# Designing a minibinder for a Shewanella SRPBCC family protein

The target is an SRPBCC family protein from Shewanella.

Target sequence: MSTVTVSQCFNTDIDTVWAQIADVTLVSNWHPSVDFADLLSRNATGIGATRRCNFYDGTNVIEEVVSLNKKHYCFTLQIREFKGPINRFDSHWKLHSTPSGATQLTIVMDYDMKLSILGAAMNVLMIKRNMAKRLNHVMDALAHHLKTGEMINFDTQLIKDKRMNVDRV

Starting binder: SENEEEIKKLIKELIELMIELDKIEDELYDQPTSPSSRRALLKKASELIDKIDELIDKIEELKKEEKK

Here is the predicted structure of the unmutated complex.
């Protein structure tokens, strides 16, 4: 069992950020790797909301909202039908307001490896580092989308900011 | 014993592919890249992920065939 955590603040109110991330149909508007998404459930929001994310590299995954609490601004996506060395993949999303009225988003990825040998310390560190890089890229793209309203696609130039990494203490 | 040696060989190959993928991901996310370079790196990453998946399946199959 392994976890990766990333966080970023957005100069945007919490309900506006929630509206972008909690609707499964909006992901291709702001996620830098998603070319288009298919709605697989009746509902676009709430528990059971399910999408197929089609990535620019031609691969895809299914993501389902398996838990959600609007009062605490959090939800969990179960990620399925992915390839590679990871066996189980969940992402936990949580927002909270800052005193200044900005919004902090924290994403925690929980995952397990398909083979126990891949749990060796070097392989775990490589996967954690790369997952943190991917998640920080997603956070940058979301920030750009929230600031400008621009649809994020393959060619969008993002301004990269320094971020707290998963190994902070 | 023969499956054990093949499994060890495949695990070494798998680790080398994961290291290669790590290098490609460093290029994708640590440095500015042109759209054409990004597309080539993404294609290469996708091909490596497919090979990794195939090796994992092969290792699992060999483990199932091994009996005491």
């Amino acid at each position: 069992m392994s976890t990766v955590t990333v966080s970023q603040c957005f100069n945007t109110d919490i309900d506006t950020v929630w509206a972008q991330i909690a609707d499964v149909t909006l992901v291709s508007n702001w996620h830098p790797s998603v070319d288009f998404a298919d709605l697989l459930s009746r509902n676009a929001t709430g528990i059971g909301a399910t999408r197929r994310c089609n990535f620019y590299d031609g691969t895809n995954v299914i993501e389902e909202v398996v838990s959600l609490n609007k009062k605490h601004y959090c939800f969990t996506l179960q990620i399925r039908e992915f390839k590679g060395p990871i066996n189980r993949f969940d992402s936990h999303w949580k927002l909270h307001s800052t005193p200044s009225g900005a919004t902090q988003l924290t994403i925690v990825m929980d995952y397990d490896m398909k083979l126990s040998i891949l749990g060796a310390a070097m392989n775990v560190l490589m996967i954690k580092r790369n997952m943190a890089k991917r998640l920080n890229h997603v956070m940058d793209a979301l920030a750009h989308h929230l600031k400008t309203g621009e649809m994020i696609n393959f060619d969008t130039q993002l301004i990269k900011d320094k971020r707290m990494n998963v190994d902070r203490v | 014993s023969e499956n054990e040696e093949e499994i060890k060989k495949l695990i070494k190959e798998l680790i080398e592919l994961m290291i290669e993928l790590d290098k490609i991901e460093d290029e994708l996310y640590d440095q500015p890249t042109s759209p054409s370079s990004r597309r080539a790196l993404l294609k290469k990453a996708s091909e490596l992920i497919d090979k990794i998946d195939e090796l994992i399946d092969k290792i699992e199959e060999l483990k199932k065939e091994e009996k005491k």

All structures and binding outcomes here come from computation rather than measurement.

## Across the binder's two helices

What happens with glutamate in place of the binder's Asp26, which salt-bridges to the target's Arg129 and Lys133, and valine in place of Asp53, which bonds to the target's Gly84 backbone and Lys114? The design scores below the start, which is kept. Glu26 only grazes Lys133 and Val53 merely rests on Gly84, so lost polar bonds are the likely cost.

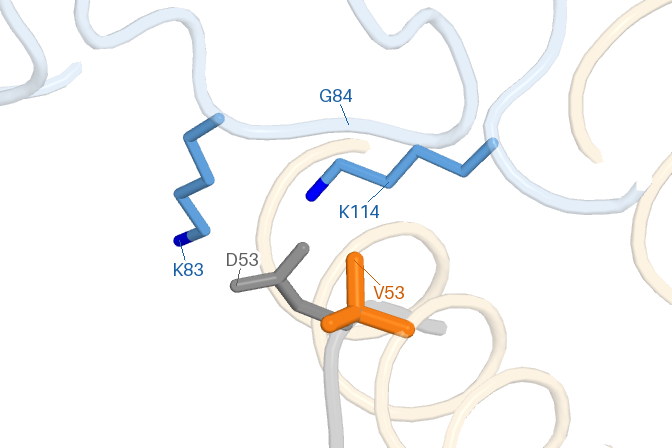
Valine in place of Asp53 near the target's Lys83, Gly84 and Lys114, with the old side chain gray, the new orange and the target blue. Throughout, dashed lines are the polar contacts of just the one model drawn; the text follows the consensus of the predictions, so the two can differ.

How about lysine in place of Ile19, which lies against the target's Met126, and leucine in place of Ile49, against the target's Lys83? The score is about level, and the start stays. Both new residues make only light contact, suggesting some tolerance here.

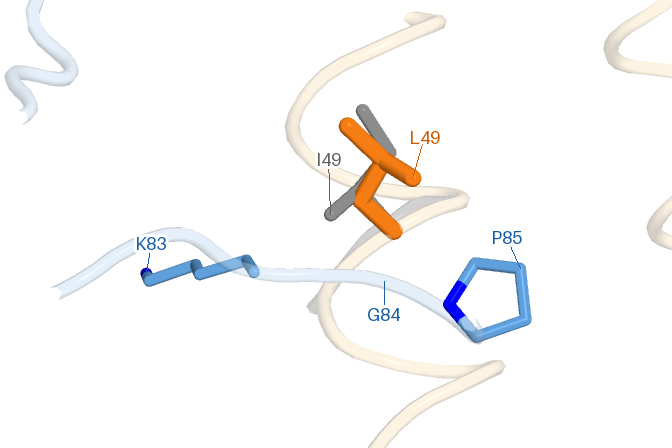
Leucine in place of Ile49, by the target's Lys83, Gly84 and Pro85.

What of methionine in place of Arg38 and leucine in place of Ile59, which touch the target's Phe154 and Leu115, respectively? The pair is computed to be strongly unfavorable. No reliable binding arrangement emerges, leaving the cause unclear.

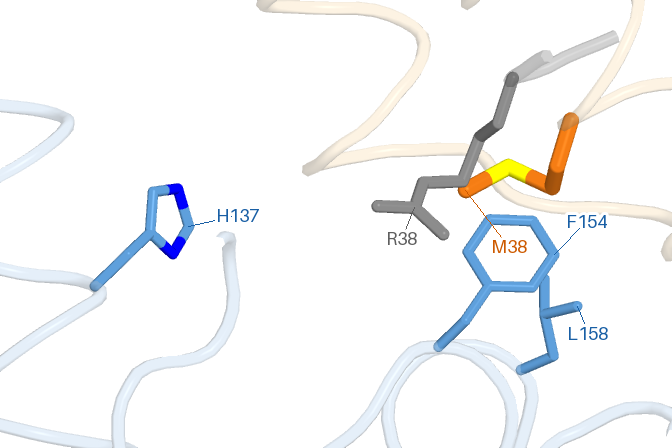
Methionine in place of Arg38, with the target's His137, Phe154 and Leu158.

And if that methionine comes with serine in place of Asp22, which contacts the target's Met126, Arg129 and Asn130? This trial is inferior by the score. Met38 still reaches Phe154, and Ser22 keeps Met126 and Asn130. Neutral serine cannot salt-bridge to Arg129, which may contribute.

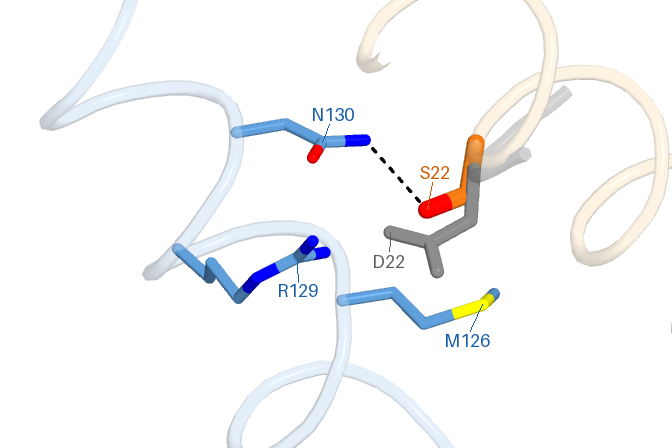
Serine in place of Asp22, near the target's Met126, Arg129 and Asn130.

## The binder's Tyr29 and the target's Pro85 loop

Suppose we put serine in place of Tyr29, which touches the target's Arg134, His137 and Lys160, and valine in place of Ile56, which covers the target's Pro85, Lys114 and Leu115? The design is predicted to bind worse. Ser29 has no lasting contact and Val56 loses Leu115, so the smaller side chains probably bury less surface.

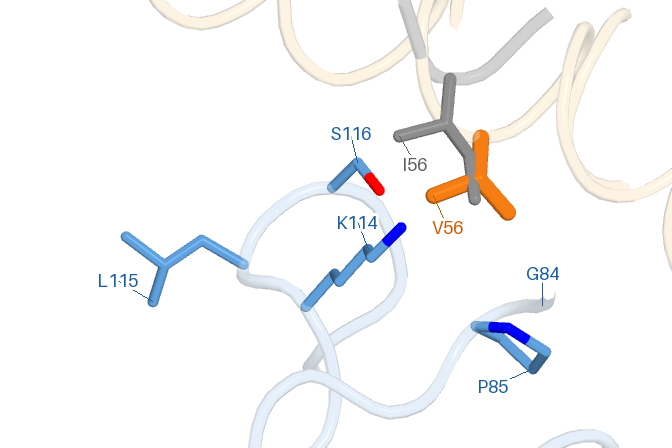
Valine in place of Ile56, near the target's Pro85, Lys114 and Leu115.

What follows from glutamine in place of both Tyr29 and the salt-bridging Asp26? The result scores below the start. Gln26 only brushes the target's Arg129, Asn130 and Lys133, while Gln29 settles on Lys133. Both the lost charge and the lost ring could matter.

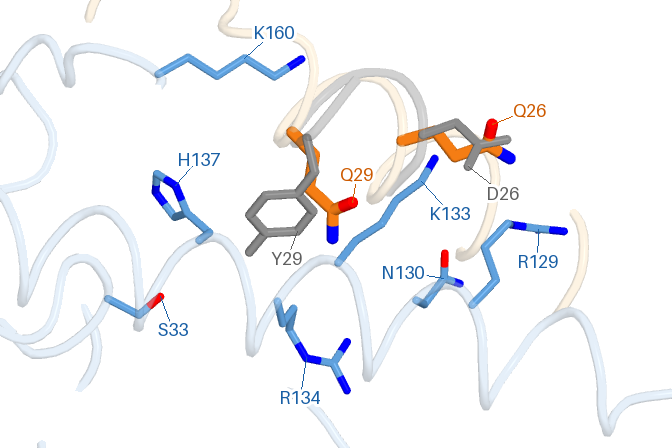
Glutamine in place of Tyr29 and Asp26, around the target's Arg129, Lys133 and His137.

What about histidine in place of Tyr29, with aspartate in place of Glu25, which bonds to the target's Asn130 and Arg134? The design is far inferior by the score and has no dependable bound structure. Ring and charge survive, so perhaps reach matters too.

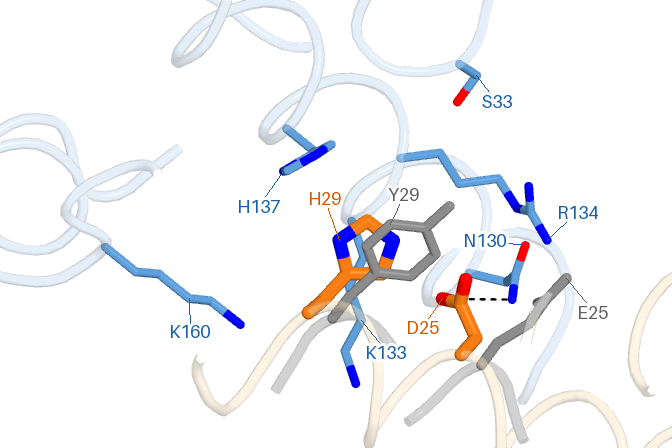
Histidine in place of Tyr29 and aspartate in place of Glu25, near the target's Asn130, Arg134 and His137.

How does glutamine fare in place of Ile52, which sits on the target's Gly84 and Pro85? The change is computed to be favorable and gives the best design so far. Gln52 hardly touches that loop, but the binder's first helix adjusts: Ile15 meets the target's Asn123, Glu25 lies against Arg134, and Asp22 trades Arg129 for Lys133. The benefit may therefore be indirect.

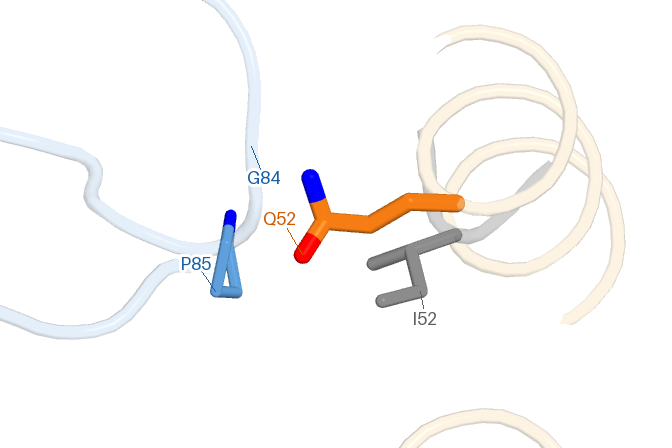
Glutamine in place of Ile52, beside the target's Gly84 and Pro85.

Building on Gln52, what comes of isoleucine in place of Leu21, which grazes the target's Arg134, and glutamine in place of Asp30, now hydrogen-bonded to the target's His137? The design is predicted to bind much worse. Neither new residue holds a contact, and losing His137 is a plausible cause.

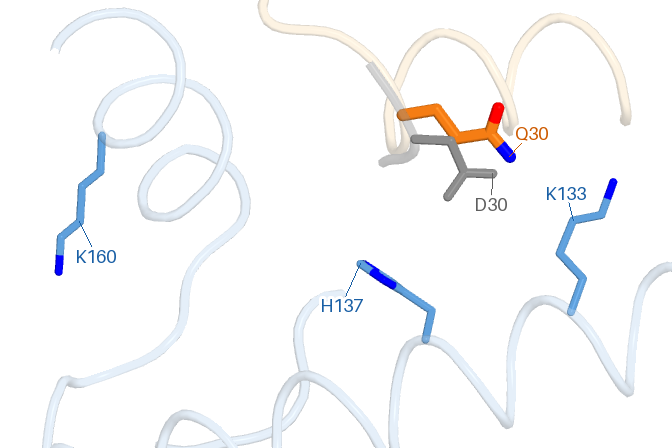
Glutamine in place of Asp30, with the target's Lys133, His137 and Lys160.

## The binder's second helix and its surroundings

What if phenylalanine goes in place of Leu42, nestled against the target's Tyr56, Asp57 and Phe154, and asparagine in place of Asp50, salt-bridged to the target's Lys83? The pair scores above the best design so far and is carried forward. Phe42 keeps the same neighbors, and Asn50 lets go of Lys83, which pairs with the binder's Asp53 instead. A ring may suit this aromatic patch, though neither change is tested alone.

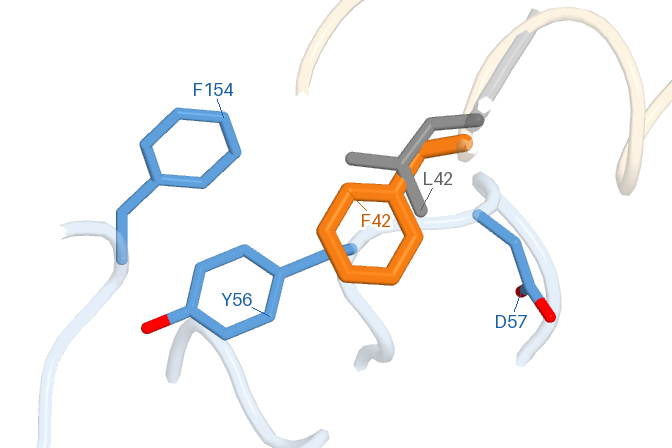
Phenylalanine in place of Leu42, among the target's Tyr56, Asp57 and Phe154.

What is the effect of methionine in place of Gln52, lightly touching the target's Gly84 and Pro85, and tryptophan in place of Glu60, lightly touching its Lys114? They are computed to be highly unfavorable. Met52 presses on Pro85 and Trp60 on Leu115, but the binder shifts and its Glu25 loses a hydrogen bond to the target's His137. New hydrophobic contacts apparently cost better ones elsewhere.

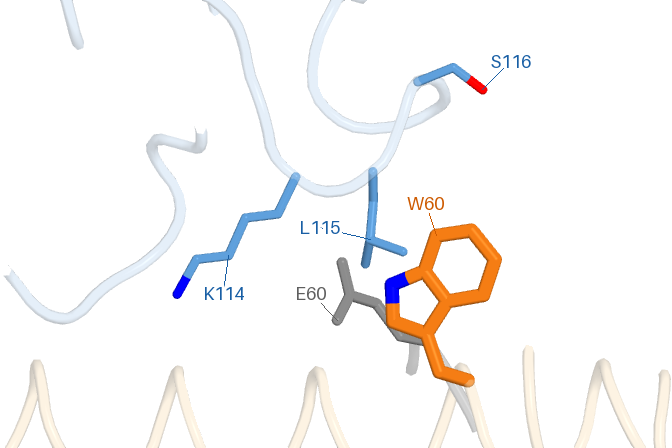
Tryptophan in place of Glu60, near the target's Lys114, Leu115 and Ser116.

What about glycine in place of that same Gln52, with arginine in place of Leu14, currently without a lasting target contact? The design scores far below the best so far, with no trustworthy placement. Glycine could loosen the helix, or arginine could disturb the binder's own packing.

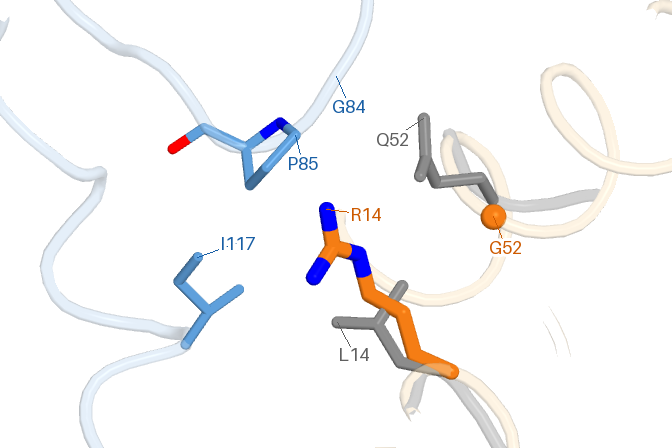
Arginine in place of Leu14 and glycine in place of Gln52, overlaid on the earlier pose with the target's Gly84, Pro85 and Ile117.

Now what of lysine in place of Gln31, which brushes the target's Gln157, and alanine in place of Phe42, in the aromatic patch? Predicted binding is much worse. Lys31 finds no steady partner, Ala42 no longer reaches the target's Tyr56, and the binder's Glu25 leaves His137. This fits a preference for bulk at position 42.

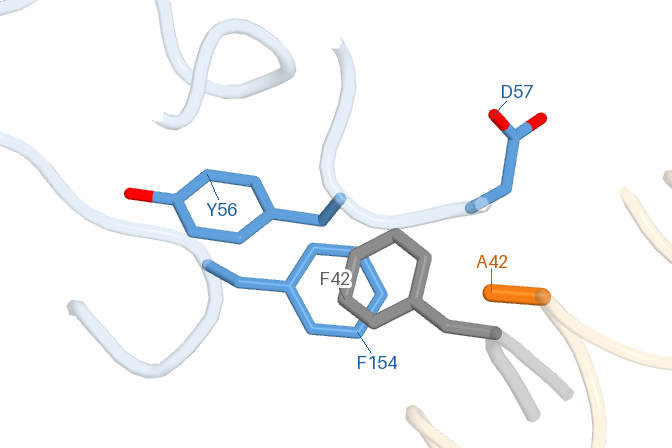
Alanine in place of Phe42, with the target's Tyr56, Asp57 and Phe154.

How does the design respond to threonine in place of Ile49, against the target's Asp57, Thr59 and Lys83, and arginine in place of Ile56, against its Gly84 and Pro85? It is greatly inferior by the score, and its position becomes uncertain. Both changes replace hydrophobic packing with polar groups, which may be the trouble.

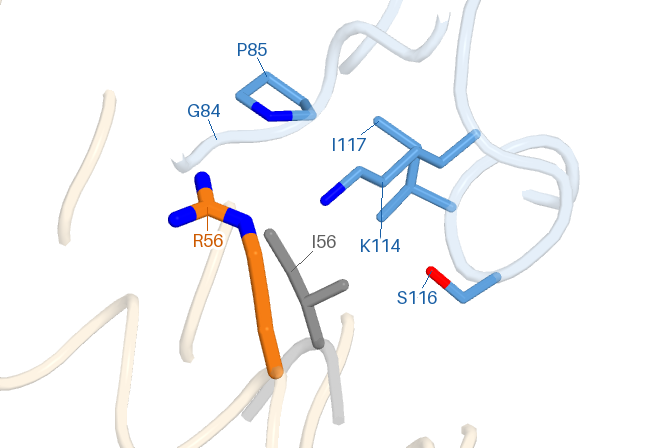
Arginine in place of Ile56, near the target's Gly84, Pro85 and Lys114.

## Around the target's Lys133, Asp57 and Phe154

What results from methionine in place of Asp26, salt-bridged to the target's Lys133, and valine in place of Arg39, which skims the target's Phe154? The design is predicted to bind far worse, without a convincing complex. Methionine cannot form that salt bridge, and valine favors helices less than arginine, so either could contribute.

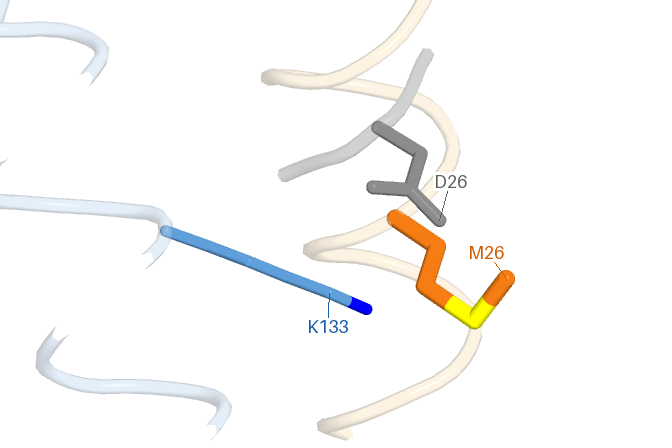
Methionine in place of Asp26, by the target's Lys133.

And glutamate alone in place of Ala45, which just touches the target's Asp57? The change is computed to be very unfavorable. No reliable arrangement is found, but a larger, negative side chain would plausibly crowd and repel Asp57.

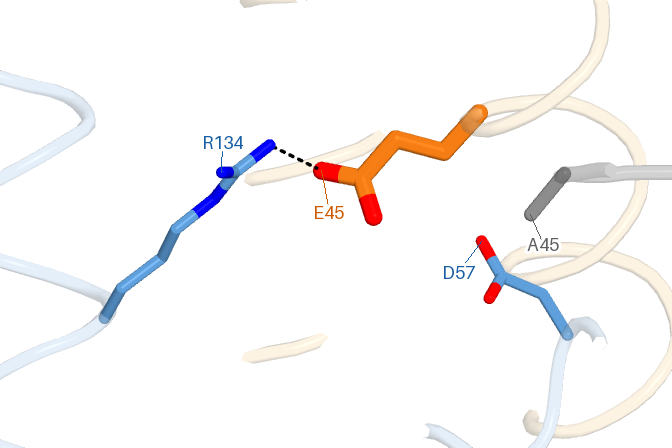
Glutamate in place of Ala45, with the target's Asp57 and Arg134.

What happens with phenylalanine in place of Glu25, bonded to the target's Arg134 and His137, and lysine in place of Arg39, at the edge of its Phe154? The pair scores far below the best design so far. Lys39 lies on Phe154, but the binder moves and Phe25 rests only on the target's Asn130. Losing glutamate's polar bonds probably removes an anchor.

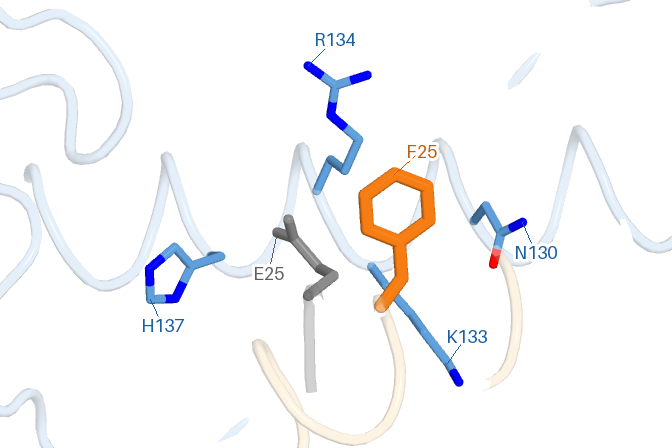
Phenylalanine in place of Glu25, near the target's Asn130, Lys133, Arg134 and His137.

What about lysine in place of Arg38, which touches the target's Phe154 and bonds to its backbone, and glycine in place of Ser46, bonded to the target's Asp57 backbone? The design is superior by the score, and both changes are kept. Lys38 holds Phe154 and adds a hydrogen bond to the target's Thr156 backbone, while Gly46 only grazes Asp57. The added bond or the extra room might explain the gain.

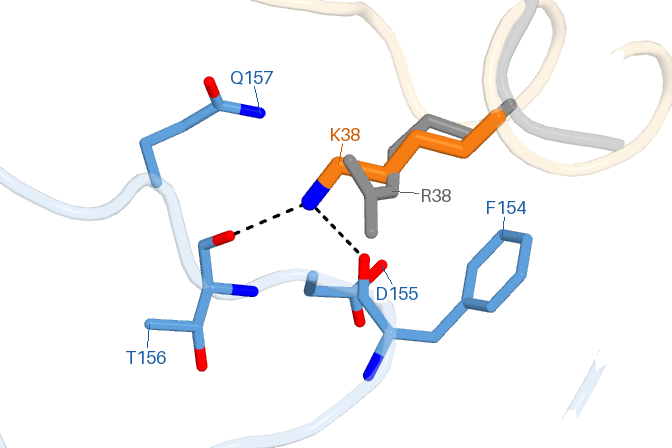
Lysine in place of Arg38, beside the target's Phe154, Asp155, Thr156 and Gln157.

## The interface as a whole

The best design overall carries Lys38, Phe42, Gly46, Asn50 and Gln52, and is predicted to bind far better than the start, with a confidently modelled interface.

Final binder: SENEEEIKKLIKELIELMIELDKIEDELYDQPTSPSSKRALFKKAGELINKQDELIDKIEELKKEEKK

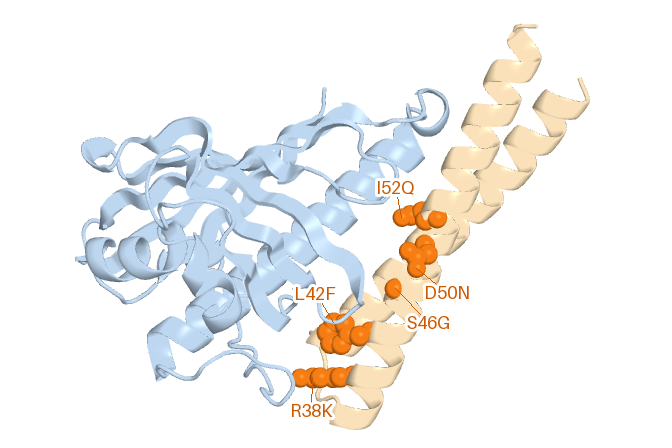
The final complex, with the target pale blue, the binder pale orange and side chains that differ from the start as orange spheres.

The predictions favor acidic binder residues at 22, 25, 26 and 30, facing the target's Lys133, Arg134 and His137, with Tyr29 against the target's Pro32, Ser33 and His137. On the second helix, they favor phenylalanine at 42 against the target's Tyr56 and Phe154, and lysine at 38 bonding to the nearby backbone. The binder's Ile49 and Asp53 hold the target's Lys83 region, while hydrophobic Ile11, Leu14, Ile15, Met18, Ile56 and Ile59 cover the target's Pro85 and its stretch from Leu115 to Ile127. Glutamine is preferred at 52 despite making little contact.

The predictions argue against glutamate at 45, beside the target's Asp57. Less certainly, since those changes come in pairs, they discourage altering the acidic residues of the first helix and loop, shrinking Tyr29 or Phe42, and placing arginine at 56 or tryptophan at 60.